# Varying an antibody Fv against the USP19 CS domain

The target is the CS domain of human ubiquitin carboxyl-terminal hydrolase 19 (USP19).

Target sequence: LAFVKNDSYEKGPDSVVVHVYVKEICRDTSRVLFREQDFTLIFQTRDGNFLRLHPGCGPHTTFRWQVKLRNLIEPEQCTFCFTASRIDICLRKRQSQRWGGLE

Starting Fv, with VH and VL each numbered sequentially: VH: EVQLVESGGGLVQPGGSLRLSCAASGFTFSSYGMNWVRQAPGKGLEWVGEIRSKAKSYTTHYAESVKGRFTISRDDSKNSLYLQMNSLKTEDTAVYYCARALRVYMNNRPYSNGFDPWGQGTTVTVSS VL: DIVMTQTPLSLSVTPGQPASISCKSSQSLVIFIDVSLLNWVLQKPGQSPQRLIYEAYFRASGVPDRFSGSGSGTDFTLKISRVEAEDVGVYYCMQTLKPPTFGQGTKLEIK

Predicted complex (target, then binder):
């Protein structure tokens, strides 16, 4: 499993947004898997700065980042988007309540 | 606490019928598919069948060994899962477990992802 | 049906030593690169089954980190880095790509 720079915030009563700061994501080999109370980002990247932090890894290495969540989500309503500089993950809360933290 | 409790097991003669129940608590029962798995004495685990959630129209599927003899149903208002077993055979002798199906979603597609939790089991003995 | 084959079927281990269990499926279990629908399940003596590993790799809640899963496609391994007395029981692999099927089970004992 990899460590990635990230932050998160609650977007109203129903959603949590997670930003993952990994550049040059390979879109056809990267995905987010959603489950009832966790998600896993599976990714490949060409970002030289990221790869230098992981000796023996290259652009074809598959990295995994799993987050066990504080509360339940609705996996089928969760989404993700790759941008030029980061990955945005939107988690749909199962119950409209404040989490006070991602994990 | 997420919990499943089976009941209704007992001794029955070949050709007889028996109805098992599974009471669920601690989670939104209607949102999950449910399964029956059995274990004959001294043997491994064998999947019996499933019933999907309300969102999947309560569709059922059965192992070939029980198809036509067993019927799975559920009552979401009572948080209960049922297994109706007819035309029982000695090879149906087993501990019967109910289990909650989990899923993983990728690209808005659900995939089956194992069972958690499992109930404590109820014993069915089919003998003369 | 997808046939699941476990080896060994029985394993006797000295406490503190590692253990390894293999599972082979008759068909690929892959749904995406390095994501395979393979579970490991433990049944302790006199208890119901409990989930250990899902998607070949990830530990279920409450499972100690001495348990690890690996493999993809058709060949999978469960490892216990340091076996403890509480680890005794029967370990099953299970696939869920199709209607679920289980391996024969591997009985782990302490010697």
């Amino acid at each position: 499993l990899a460590f990635v720079k990230n932050d998160s915030y609650e977007k109203g009563p129903d959603s949590v947004v997670v930003h993952v700061y990994v550049k040059e994501i390979c879109r056809d080999t990267s995905r987010v898997l959603f489950r009832e109370q966790d998600f896993t980002l599976i990714f490949q990247t060409r970002d030289g700065n990221f790869l230098r932090l992981h000796p023996g890894c290259g652009p074809h290495t598959t990295f995994r980042w799993q987050v066990k969540l504080r509360n339940l989500i609705e996996p089928e309503q969760c989404t993700f988007c790759f941008t030029a500089s980061r990955i945005d993950i939107c988690l749909r809360k199962r119950q409209s309540q404040r989490w006070g933290g991602l994990e | 606490e997420v919990q499943l409790v089976e009941s209704g097991g007992g001794l029955v003669q070949p050709g007889g019928s028996l109805r098992l129940s599974c009471a669920a608590s601690g989670f939104t029962f209607s949102s999950y598919g449910m399964n029956w798995v059995r274990q004959a004495p001294g043997k491994g685990l064998e999947w019996v069948g499933e019933i999907r959630s309300k969102a999947k129209s309560y569709t059922t599927h059965y192992a070939e060994s029980v198809k036509g003899r067993f019927t799975i149903s559920r009552d979401d208002s009572k948080n209960s899962l049922y297994l109706q077993m007819n035309s029982l055979k000695t090879e149906d002798t087993a501990v019967y477990y109910c289990a909650r199906a989990l899923r993983v979603y990728m690209n808005n597609r659900p995939y089956s992802n194992g069972f958690d939790p499992w109930g404590q089991g109820t014993t069915v003995t089919v003998s003369s | 049906d997808i046939v699941m084959t476990q080896t060994p079927l029985s394993l006797s281990v000295t406490p503190g030593q590692p253990a390894s269990i293999s599972c082979k499926s008759s068909q690929s279990l892959v749904i995406f690169i390095d994501v395979s629908l393979l579970n490991w399940v433990l049944q302790k003596p006199g208890q119901s089954p409990q989930r250990l590993i899902y998607e070949a790799y990830f530990r279920a809640s409450g499972v100690p980190d001495r348990f690890s899963g690996s493999g993809s496609g058709t060949d999978f391994t469960l490892k216990i880095s340091r076996v403890e007395a509480e680890d005794v029981g029967v370990y099953y692999c299970m696939q869920t790509l199709k209607p679920p099927t289980f391996g024969q089970g591997t009985k782990l004992e302490i010697k």

Every structure and binding outcome described here comes from computation, and none has been measured.

## Step 1: VL Tyr54→Arg

VL Tyr54→Arg is predicted to make the binder neither tighter nor looser than the starting design, which remains the current lead. The framework tyrosine rests against target Arg35 and hydrogen-bonds to target Asp38 and Gln66. Arginine forms a salt bridge with target Asp38, but also brings a positive charge close to target Arg35. Attraction and repulsion may roughly cancel.

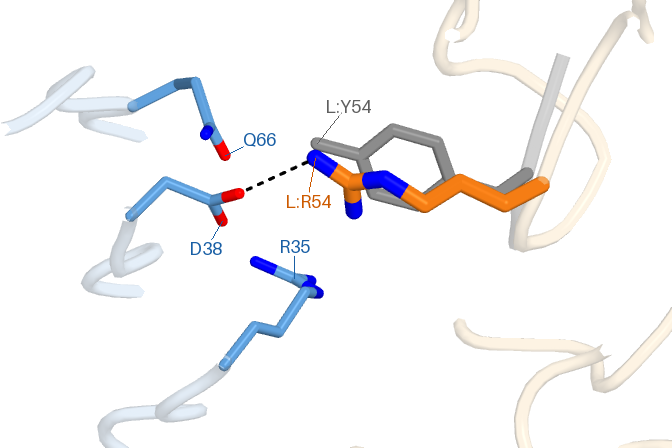
VL Tyr54→Arg, with the old side chain in gray, the new one in orange, and target Arg35, Asp38 and Gln66 in blue. The close-ups each come from a single predicted structure, whose polar contacts are dashed; some don't hold up in repeat predictions, and the text doesn't count them.

## Step 2: VH Met106→Phe / VL Tyr57→Phe / VL Phe58→Ile

This triple variant is expected to bind slightly better, and it becomes the current lead. In CDR-H3, Phe106 keeps methionine's contact with target Arg31 but not with target Leu33. In CDR-L2, Phe57 lies against target Arg64 as tyrosine did. The smaller VL Ile58 gives up packing against target Thr40, Arg64 and Gln66, and only grazes the surface. These contacts do not explain the gain, and no single replacement can take the credit.

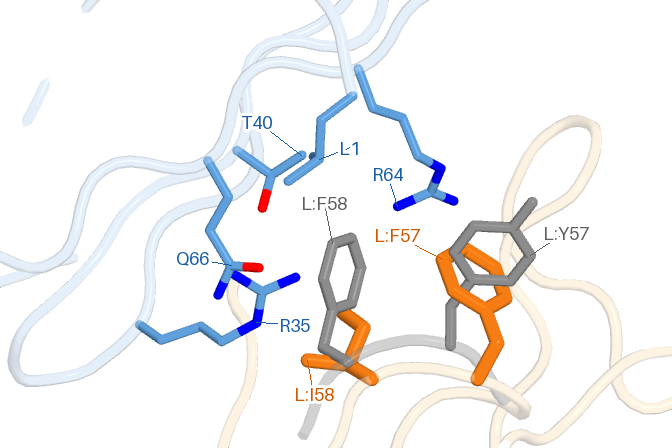
VL Tyr57→Phe / VL Phe58→Ile, with target Leu1, Arg35, Thr40, Arg64 and Gln66.

## Step 3: VH Lys56→Arg / VH Asn107→Asp / VL Val35→Arg

With these three replacements, the modelled binder underperforms the current lead, so none is kept. Two salt bridges appear, from CDR-H2 Arg56 to target Glu76 and from CDR-H3 Asp107 to target Arg31, the latter in place of a hydrogen bond. In CDR-L1, however, a small nonpolar contact with target Leu33 gives way to an arginine close to target Arg35 and Arg64. Repulsion there may outweigh both bridges, though the effects cannot be separated.

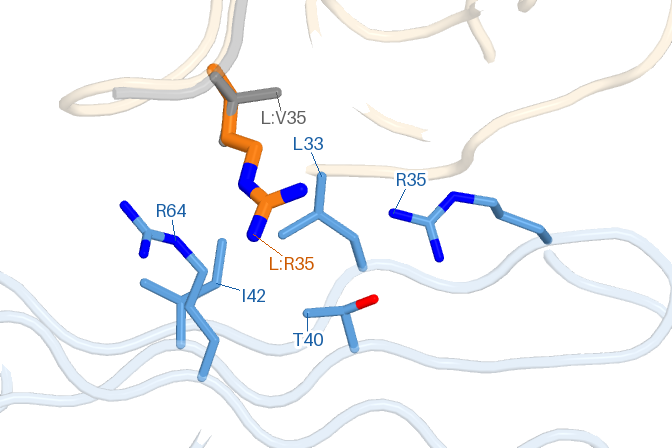
VL Val35→Arg, with target Leu33, Arg35, Thr40, Ile42 and Arg64.

## Step 4: VH Phe106→Met

VH Phe106→Met makes a tighter binder in the prediction and gives the new current lead. Both side chains lie against target Arg31, but with methionine VH Tyr32 regains a hydrogen bond to target Glu36. A flexible chain may fit here more easily than a rigid ring. Because this restores the starting residue, the gain over the start belongs to the two VL replacements of step 2, taken together.

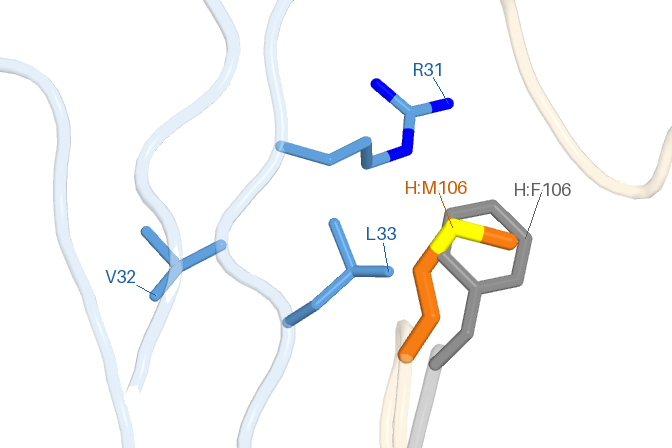
VH Phe106→Met, with target Arg31, Val32 and Leu33.

## Step 5: VH Asn113→Glu

The VH Asn113→Glu variant is computed to bind about the same, and the current lead stays. This CDR-H3 asparagine hardly reaches target Arg35, whereas glutamate packs against it and forms a salt bridge. Other contacts come and go, with VL Val35 losing target Leu33. A new charge pair need not help, perhaps because stripping water from the charges costs as much as pairing returns.

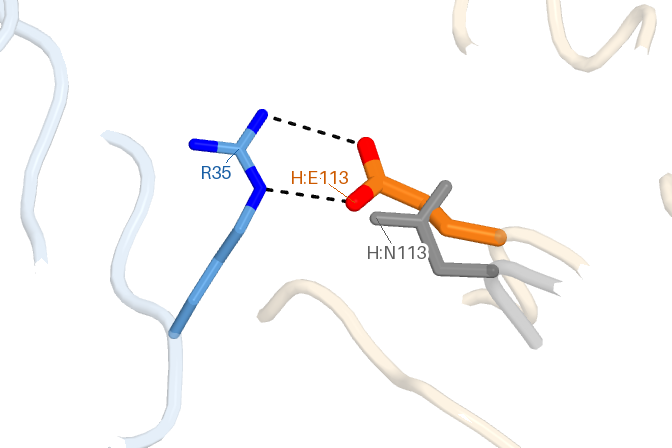
VH Asn113→Glu, with target Arg35.

## Step 6: VH Asn107→Gly / VH Arg109→Ile / VL Ile33→Glu

This combination is predicted to underperform the current lead and is dropped. In CDR-H3, Gly107 loses the hydrogen bond to target Arg31, while position 109 has no lasting target contact either way. In CDR-L1, Glu33 still meets target Thr29 but lacks isoleucine's contact with target Thr62. The lost bond, a floppier loop or a charge at a packing position could each contribute.

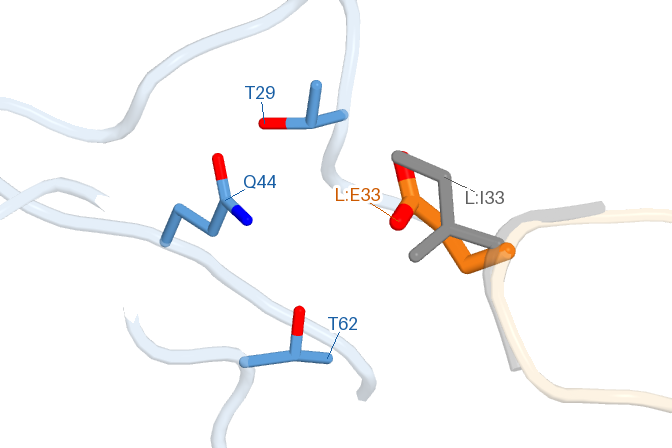
VL Ile33→Glu, with target Thr29, Gln44 and Thr62.

## Step 7: VL Phe32→Glu

VL Phe32→Glu is expected to make the binder looser than the current lead, so phenylalanine stays. Its ring, in CDR-L1, covers target Thr29, Ser30, Arg31 and Ile42. Glutamate trades all of that for a salt bridge with target Arg31. Broad nonpolar packing appears to be worth more here than a matched charge.

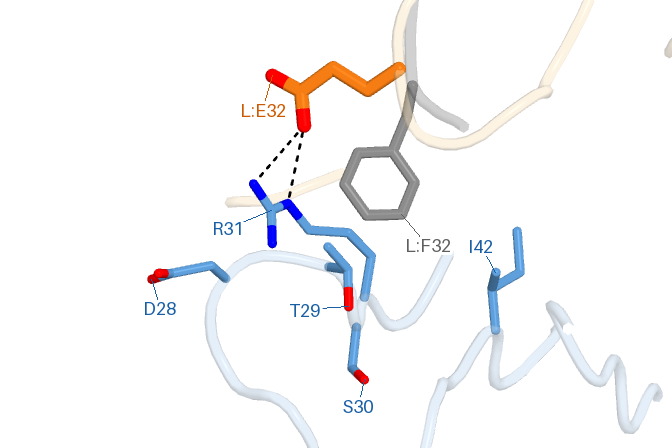
VL Phe32→Glu, with target Asp28, Thr29, Ser30, Arg31 and Ile42.

## Step 8: VL Phe32→Tyr

The VL Phe32→Tyr variant binds worse in the model and is set aside. Tyrosine keeps the ring against target Arg31 and Ile42 and hydrogen-bonds to the backbone of target Thr29. Yet it no longer packs against target Thr29 and Ser30, and neighbouring VL Ile33 loses target Thr29 too. Accommodating even one hydroxyl seems to disturb how the loop sits.

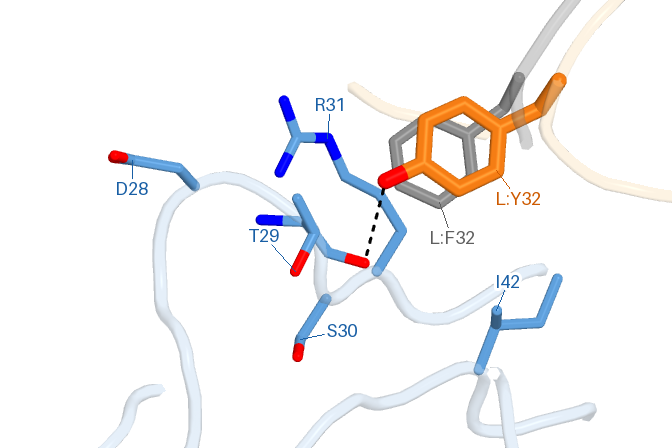
VL Phe32→Tyr, with target Asp28, Thr29, Ser30, Arg31 and Ile42.

## Step 9: VH Arg103→Val

With VH Arg103→Val, the binder is predicted to perform like the current lead, which is retained. This CDR-H3 arginine only skims target Phe34, Arg35 and Glu36, and valine skims the first two. With so little contact, the long charged side chain apparently adds little.

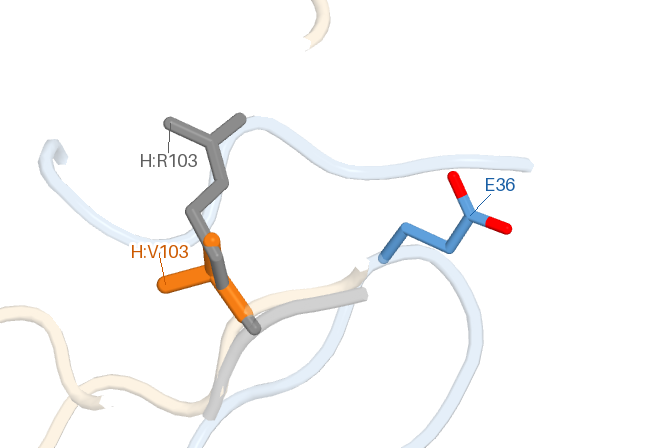
VH Arg103→Val, with target Glu36.

## Step 10: VL Glu55→Gln

VL Glu55→Gln makes the modelled binder far looser than the current lead and is rejected. The CDR-L2 glutamate forms a salt bridge with target Arg35. Glutamine has nearly the same shape without the charge, which suggests that this charge pair anchors the interface. The variant cannot be placed reliably on the target, so its contacts are unknown.

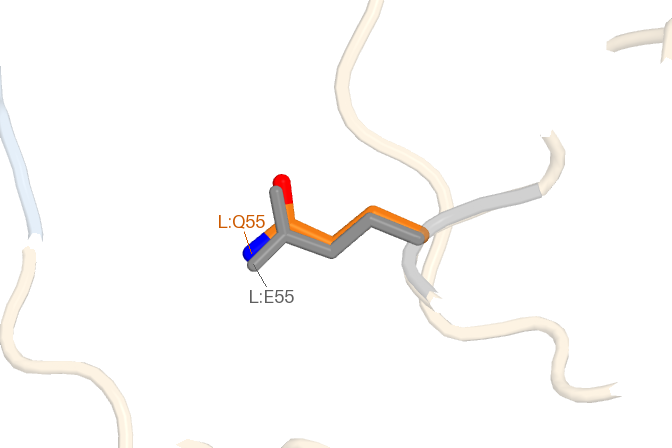
VL Glu55→Gln, with the old binder laid onto the new pose and no target residue near enough to draw.

## Step 11: VH Val104→Trp

The VH Val104→Trp variant is predicted to bind far worse, and valine stays. From CDR-H3, valine nestles against target Leu33 and Arg35, two side chains on the same face of a strand. With tryptophan, no trustworthy binding arrangement emerges. The bulky indole probably does not fit the space that valine fills.

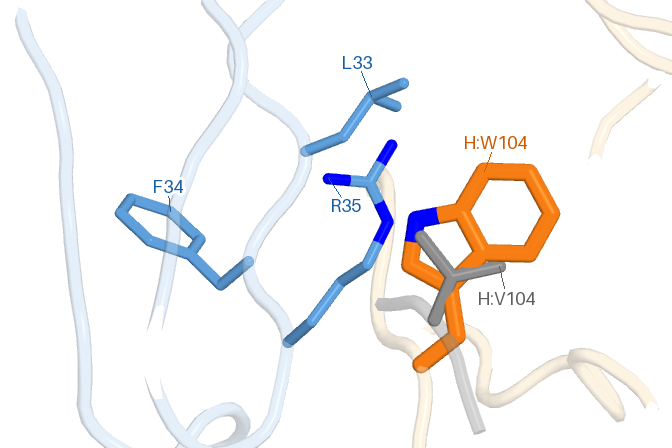
VH Val104→Trp, with target Leu33, Phe34 and Arg35.

## Step 12: VL Phe57→Gly

With VL Phe57→Gly, computed binding falls short of the current lead, so the ring is kept. Phenylalanine lies against target Arg64, while glycine makes no persistent target contact. VL Asp34 gains a salt bridge to that arginine, evidently without making up the difference. Lost packing and a more flexible CDR-L2 are plausible causes.

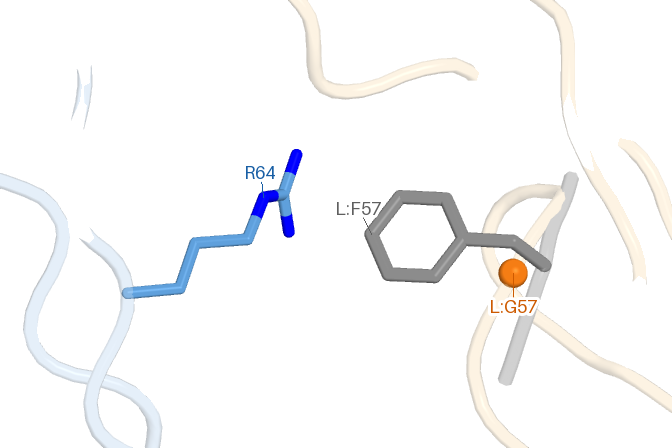
VL Phe57→Gly, with target Arg64.

## Step 13: VH Arg103→Trp / VL Phe32→Lys / VL Ile33→Leu

These replacements are expected to make the binder far looser than the current lead, and none is carried forward. VH Trp103, like arginine, only brushes the target. VL Lys32 retains just target Arg31 among the ring's partners, and VL Leu33 keeps target Thr29 but loses target Thr62. Steps 7 and 8 make the loss of VL Phe32 the main suspect, although the other replacements may add to the damage.

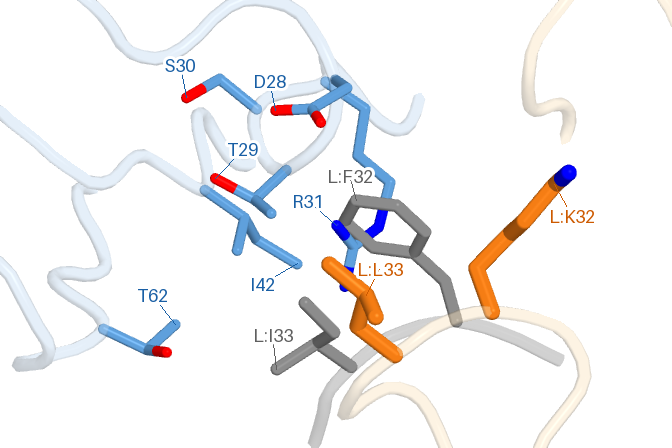
VL Phe32→Lys / VL Ile33→Leu, with target Asp28, Thr29, Ser30, Arg31, Ile42 and Thr62.

## Step 14: VH Asn108→Arg

The VH Asn108→Arg variant is predicted to bind slightly better and becomes the current lead. This CDR-H3 asparagine makes only glancing contact with target Glu76, and arginine makes equally light contact with target Glu76 and Thr79. A positive charge near the glutamate may offer some attraction, but no salt bridge appears, so the explanation is tentative.

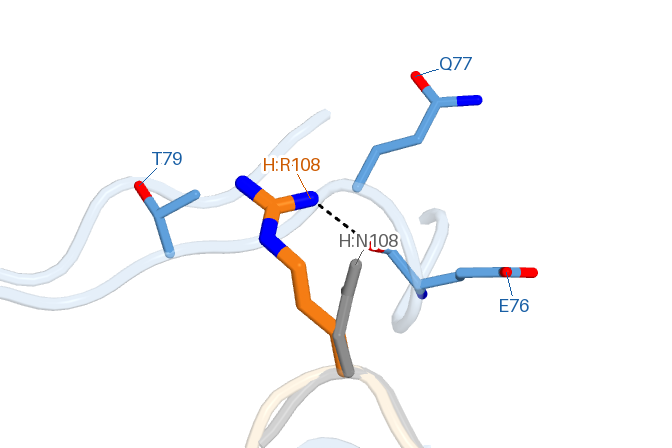
VH Asn108→Arg, with target Glu76, Gln77 and Thr79.

## Step 15: VH Val104→Trp

Tried now alongside VH Arg108, VH Val104→Trp underperforms the current lead by a wide predicted margin and is dropped. Valine sits against target Leu33 and Arg35, whereas the tryptophan variant again has no dependable placement. As in step 11, lack of room is the likely reason.

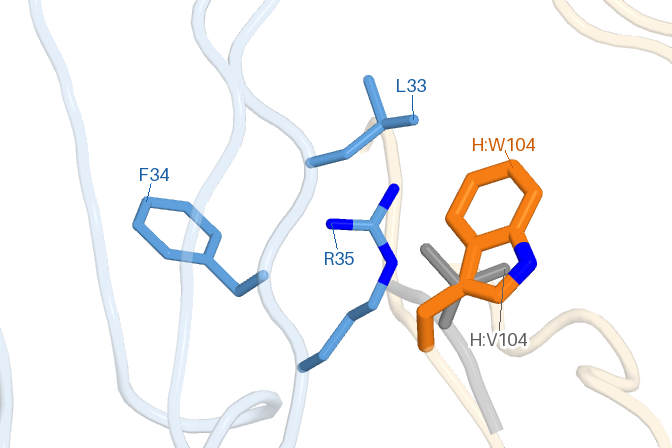
VH Val104→Trp, with target Leu33, Phe34 and Arg35.

## The resulting design

The best design is the lead from step 14, which differs from the start by VH Asn108→Arg / VL Tyr57→Phe / VL Phe58→Ile. It is predicted to bind far better than the starting design, and its interface is modelled with confidence.

Final sequence: VH: EVQLVESGGGLVQPGGSLRLSCAASGFTFSSYGMNWVRQAPGKGLEWVGEIRSKAKSYTTHYAESVKGRFTISRDDSKNSLYLQMNSLKTEDTAVYYCARALRVYMNRRPYSNGFDPWGQGTTVTVSS VL: DIVMTQTPLSLSVTPGQPASISCKSSQSLVIFIDVSLLNWVLQKPGQSPQRLIYEAFIRASGVPDRFSGSGSGTDFTLKISRVEAEDVGVYYCMQTLKPPTFGQGTKLEIK

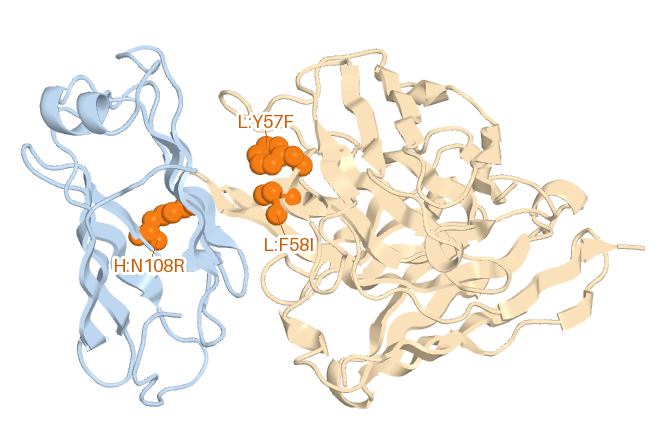
The whole final complex, with the target in pale blue, the binder in pale orange and the side chains that differ from the start as orange spheres.

## What this target wants from a binder

The predictions favor a binder built around the target strand from Arg31 to Arg35. The clearest preferences are a negative charge at VL 55 to pair with target Arg35, a compact nonpolar side chain at VH 104 against target Leu33 and Arg35, and phenylalanine at VL 32 over target Thr29 to Arg31 and Ile42. They also favor methionine over phenylalanine at VH 106, and a ring over glycine at VL 57, beside target Arg64. Arginine at VH 108, near target Glu76, adds a little.

Other modelled contacts come from positions never varied here. VH Tyr105 pairs its backbone with that of target Phe34, VH Tyr32 hydrogen-bonds to target Glu36 and Arg94, and VL Asp34 makes a backbone hydrogen bond with target Arg64.

The predictions argue against neutralizing VL Glu55, putting a bulky residue at VH 104, or adding polarity at VL 32. Less certainly, they disfavor a positive charge at VL 35, among the target's arginines. New salt bridges do not reliably improve predicted binding on this surface, so the safer course is to preserve the central charge pair and the close packing around it.